Interviewer: The target is a DUF4935 domain-containing protein from an Anaerolineae bacterium: MIKVFIDTSALFAAIYSSSGSARDLLRLRALGKVSLLISQLVVEETERNLRKKASDKLAAYQSLITSTAFTIVPDPSKEQVVAALAYTAFKDAPIIAAAIAAEADYVATYDRKDLLDKPEVARNSRLKIVTPDVVVAAVVAEDEDTEE

The starting minibinder is: GVEEAIEDIRELAREGWSSISLLRLAFIYIDEFDAEEVVEFMKRLFEEDEEAYERFLERLREGRRRGIDARYVALKHLVEVLLP

Computed backbone of the complex, before any changes:
Amino acid sequence: MIKVFIDTSALFAAIYSSSGSARDLLRLRALGKVSLLISQLVVEETERNLRKKASDKLAAYQSLITSTAFTIVPDPSKEQVVAALAYTAFKDAPIIAAAIAAEADYVATYDRKDLLDKPEVARNSRLKIVTPDVVVAAVVAEDEDTEE
Amino acid sequence: GVEEAIEDIRELAREGWSSISLLRLAFIYIDEFDAEEVVEFMKRLFEEDEEAYERFLERLREGRRRGIDARYVALKHLVEVLLP
Repeated sequence: MIKVFIDTSALFAAIYSSSGSARDLLRLRALGKVSLLISQLVVEETERNLRKKASDKLAAYQSLITSTAFTIVPDPSKEQVVAALAYTAFKDAPIIAAAIAAEADYVATYDRKDLLDKPEVARNSRLKIVTPDVVVAAVVAEDEDTEE
Repeated sequence: GVEEAIEDIRELAREGWSSISLLRLAFIYIDEFDAEEVVEFMKRLFEEDEEAYERFLERLREGRRRGIDARYVALKHLVEVLLP
């Protein structure tokens, strides 16, 4: 089963709109077609961002976290964060380190400047760093092939 | 600025947020700082832990002799101090 680490930008998008590819990942999780991974950092940061930017969405966020069968993955070790600092923007090291430690196949993100448009990060981490719509397409294609 | 960064981090620390989340927030702020702001931030952050601040200053002096960005020195110091 495809394992997808959801970063803060993608989780925020899934809360902010009831439609779109980030929300479709949650639907695919509910159908048992994908494994969705988040860390405590992502949970906390999403809450903070919602309190500052969209406080009317906090109740929806709490419901989503409770109802979606996320796999809560461990925070990375200090050694793992330091290793990621070598090839990430400083702020992204904890996120990329967590995804590697969780053995994710994909990182789903909307961060263009520091993740999507920076192939060095994907190459060095060996993660497929893409937008949610690319992940949805990959999951759908795999599902059609397996016919389960 | 530095004052805003310190206030945010202390608020989240009081609320019991994880060490990695506090580190992430510090990284976001430090990325926007110049060297003088980094030093002021670390001084404020460790005002109750003189030993951690003195160790940072020692690392900063060594980094300066080697041409290392003050921001990177601070980030590595924070990883060592904040994460288990």

Designer: All the structures and binding effects here are predicted, not measured.

Interviewer: What does W17F do in the binder's first round?

Designer: The calculation strongly disfavors it. Phenylalanine lies against the target's E44 and R48, as tryptophan does from this loop position, so the contacts alone don't explain the drop.

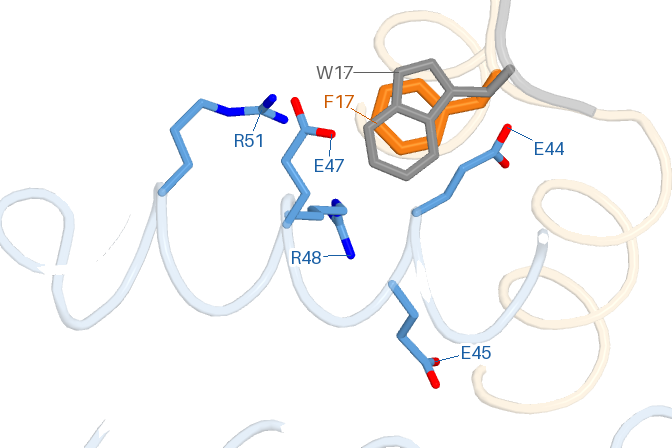
W17F beside target E44 and R48, with the old side chain gray, the new one orange and target residues blue. These views use one predicted model apiece and draw its polar contacts as dashes; the text goes by what most predictions agree on, which may be fewer bonds.

Interviewer: What about E80A, in helix 5?

Designer: It is disfavored. The glutamate forms a salt bridge with target K78, and its backbone hydrogen-bonds to that lysine. Alanine loses both, suggesting that the negative charge helps hold this edge.

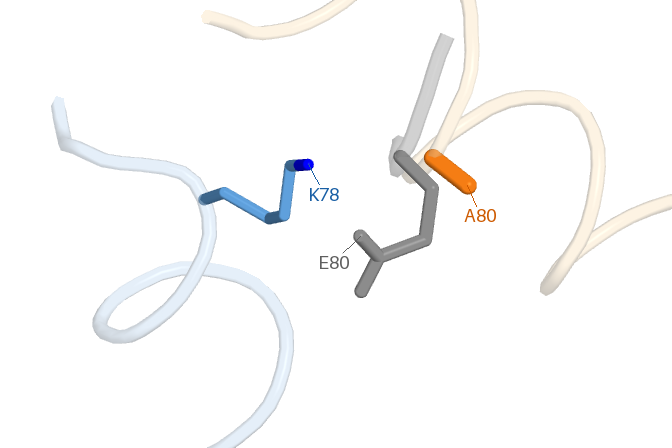
E80A near target K78.

Interviewer: And I28T with D31A, in helix 2?

Designer: This pair is favored and becomes the working design. Threonine largely gives up isoleucine's contact with target K91, while position 31 still only grazes target F90. Elsewhere, binder F27 and L75 gain contact with target L85, and binder V79 with target V82. That hydrophobic packing may explain the gain, though neither replacement can be credited alone.

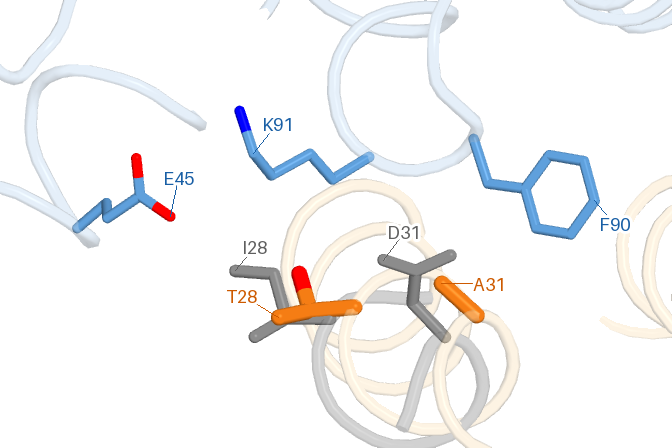
I28T and D31A near target F90 and K91.

Interviewer: How do W17H and L83Q fare together?

Designer: They are strongly disfavored. Originally, W17 rests against target E44 and R48, and L83 holds target K78 through packing and a backbone hydrogen bond. The variant cannot be placed reliably, so its contacts are unknown.

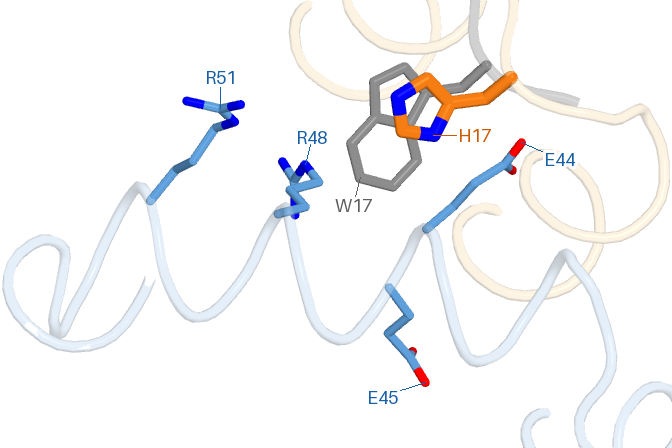
W17H with target E44, E45, R48 and R51.

Interviewer: What happens with L23W and A31L?

Designer: The calculation disfavors them by a wide margin. Leucine 23 only brushes target V81, whereas tryptophan presses against V81 and P94; position 31 trades a faint touch of target F90 for one of K91. The binder shifts, and its R24 loses target D92 and I95. The extra bulk may push it out of place.

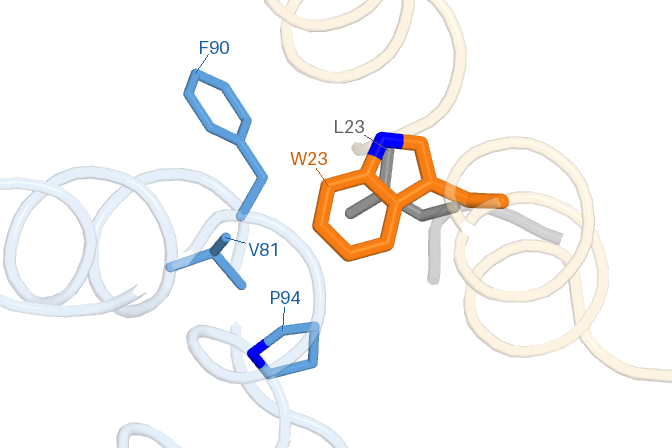
L23W near target V81, F90 and P94.

Interviewer: And S18N with F27Y?

Designer: Those are heavily disfavored. Serine's hydrogen bonds to target E44 give way to an asparagine bond to target D75. Tyrosine keeps target F90 and adds K91, but loses V81, L85 and P94. Its hydroxyl may suit that nonpolar patch poorly, though either change could be responsible.

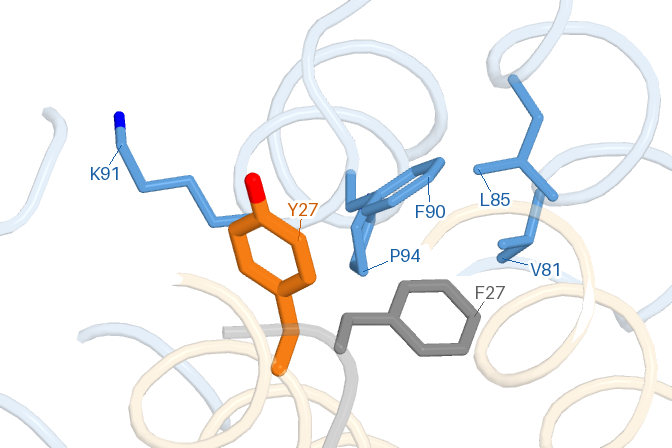
F27Y among target V81, L85, F90, K91 and P94.

Interviewer: What comes of S19I and P84R?

Designer: They are disfavored. Position 19 has no lasting target contact either way, and terminal position 84 only skims target K78. Binder E80 loses its backbone hydrogen bond to K78, perhaps because replacing the rigid proline loosens this end.

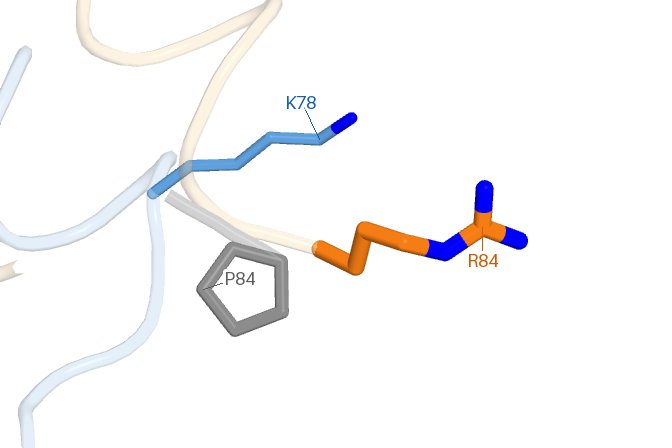
P84R near target K78.

Interviewer: How about L23V with P84I?

Designer: That combination is strongly disfavored. Their faint contacts, with target V81 and K78 respectively, disappear. Binder E80 and L83 both lose backbone hydrogen bonds to K78, and binder K76 leaves target V82. Again, the binder's tail may be losing its hold.

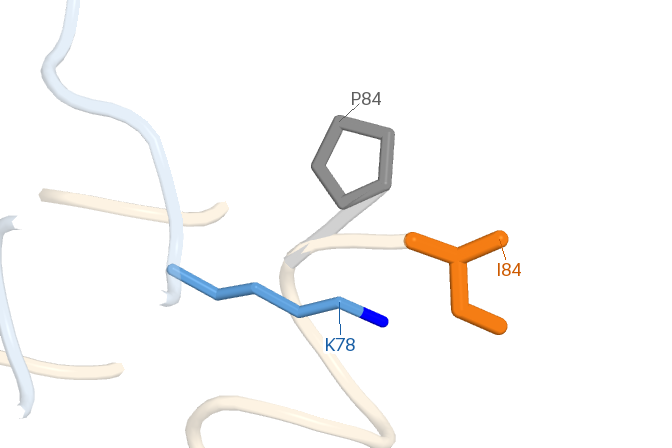
P84I near target K78.

Interviewer: What does L12A do in helix 1?

Designer: The calculation is essentially indifferent, so the working design keeps leucine. Alanine still touches target R48. Binder D8 and E11 gain salt bridges to target K52 and R48 respectively, while binder K76 loses target V82. A large side chain seems unnecessary here.

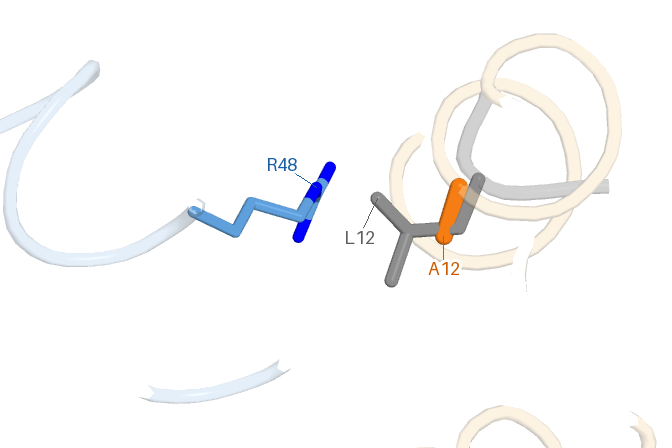
L12A beside target R48.

Interviewer: And S21A with R24E?

Designer: They are sharply disfavored. Alanine cannot make serine's hydrogen bond to target E44. Arginine forms salt bridges with target E45 and D92 and hydrogen-bonds to the backbone of target K91; glutamate loses these and puts a negative charge near E45. Repulsion is a plausible cause, although the round doesn't isolate it.

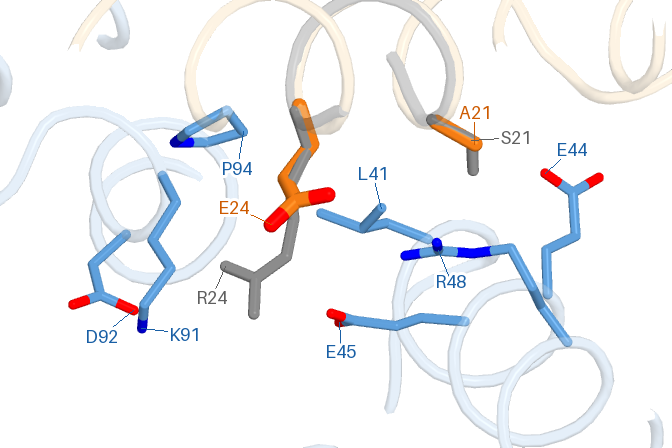
R24E and S21A near target L41, E44, E45, K91 and D92.

Interviewer: What about D8Q with L75W?

Designer: The calculation strongly disfavors them and finds no dependable binding arrangement. Glutamine removes the charge that pairs D8 with target R48, and tryptophan might crowd the spot where L75 meets target L85 and F90. Both explanations are tentative.

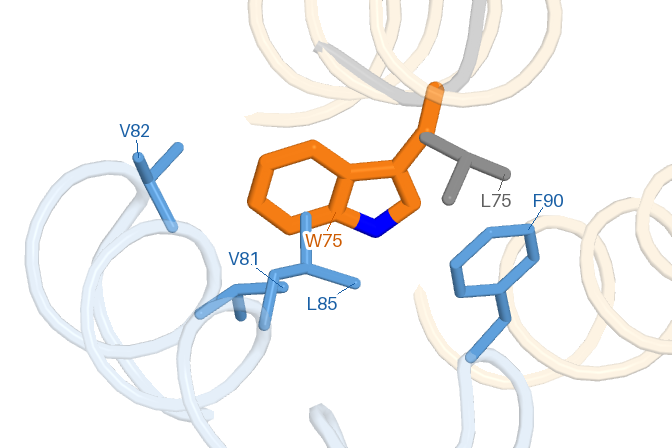
L75W, overlaid on the earlier design's pose, near target V81, V82, L85 and F90.

Interviewer: And E80K alone?

Designer: It is strongly disfavored. The backbone hydrogen bond to target K78 disappears, leaving only slight contact. A lysine facing another lysine probably brings repulsion.

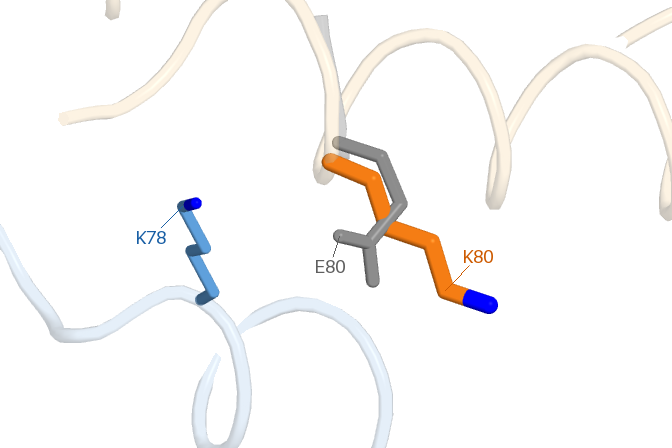
E80K near target K78.

Interviewer: How do W17Y and S21Y turn out?

Designer: They are favored, and both join the working design. Y17 retains contact with target E44 and R48 and adds hydrogen bonds to target E47 and R51. Y21 exchanges serine's bond to E44 for broad packing against target L41, E44, E45 and R48. Binder E11 gains salt bridges to target R48 and K52, and binder E15 to R48. Tyrosine may suit this charged helix because its ring covers the side chains' nonpolar stems while its hydroxyl tolerates their polar tips.

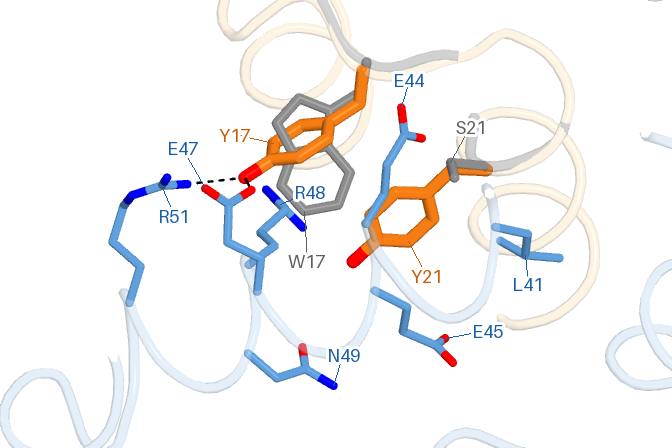
W17Y and S21Y near target L41, E44, E45, E47, R48 and R51.

Interviewer: What follows from D8E with Y17W?

Designer: The pair is disfavored. Glutamate keeps aspartate's salt bridge to target R48 but not to K52. Tryptophan lies against target E44, E47 and R48 without tyrosine's hydrogen bonds, and the bridges from binder E11 and E15 vanish. Those polar losses may account for the decline.

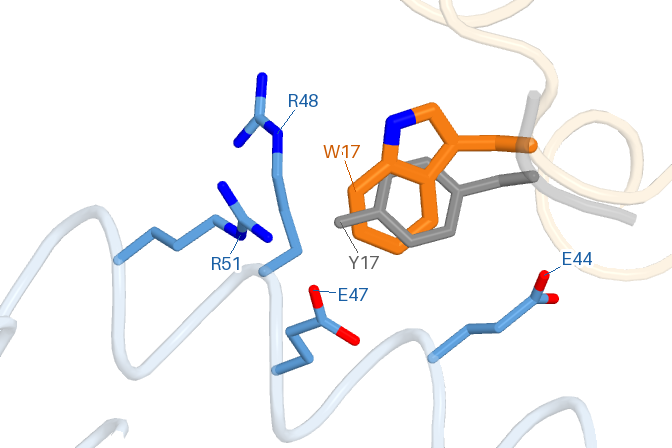
Y17W beside target E44, E47, R48 and R51.

Interviewer: And Y17W with E80R?

Designer: The calculation disfavors this heavily. The same hydrogen bonds and E11 and E15 bridges go, which points to Y17W as their shared cause. R80 keeps the backbone bond to target K78 but loses the salt bridge that glutamate makes in this working design, probably adding to the cost.

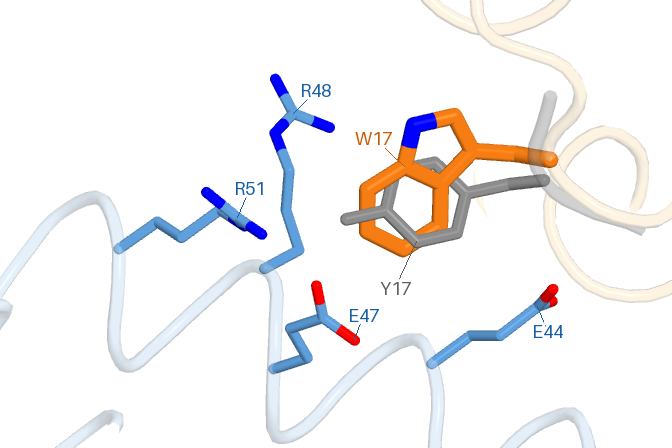
Y17W with target E44, E47, R48 and R51.

Interviewer: What about L75A, in helix 5?

Designer: It is favored and carried forward. Alanine still meets target L85 and F90, while binder I30 and Y72 gain contact with F90, and binder F27 with target K91. The smaller side chain may let its neighbors settle closer.

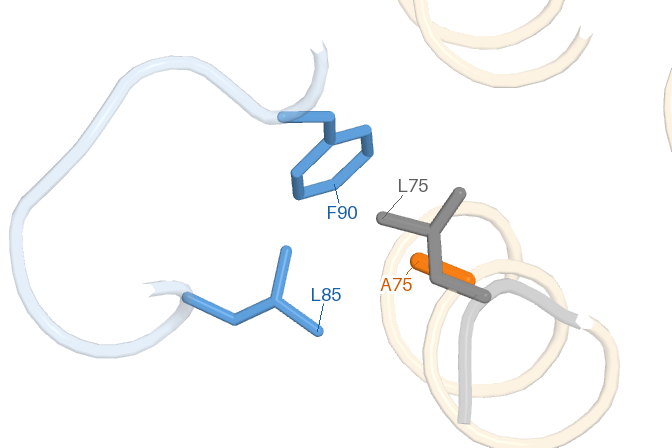
L75A beside target L85 and F90.

Interviewer: Which design is best overall?

Designer: The one combining W17Y, S21Y, I28T, D31A and L75A. The calculation strongly favors it over the start and models its interface with confidence: GVEEAIEDIRELAREGYSSIYLLRLAFTYIAEFDAEEVVEFMKRLFEEDEEAYERFLERLREGRRRGIDARYVAAKHLVEVLLP

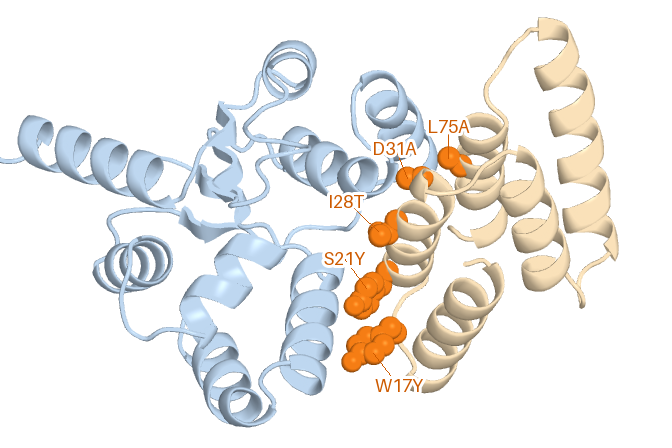
The final complex, with the target pale blue, the binder pale orange and side chains that differ from the start as orange spheres.

Interviewer: So what does this target want from a binder?

Designer: The predictions favor acidic side chains at binder positions 8, 11 and 15, facing target R48 and K52, and arginine at 24, reaching target E45 and D92. Along the target's E44 to R48 stretch, they favor S18 for hydrogen bonding and tyrosines at 17 and 21, though Y17's hydrogen bonds don't persist in the final model.

Binder I20 and F27 supply nonpolar packing around target L41, L85, F90 and P94, helped by I30, Y72 and a small residue at 75. Near target K78, the predictions favor hydrophobic V79 and L83, with glutamate at 80.

Avoid phenylalanine at 17, and alanine or a positive charge at 80. On the weaker evidence of paired replacements, also avoid an acid at 24, tryptophan at 23 or 75, and replacing P84.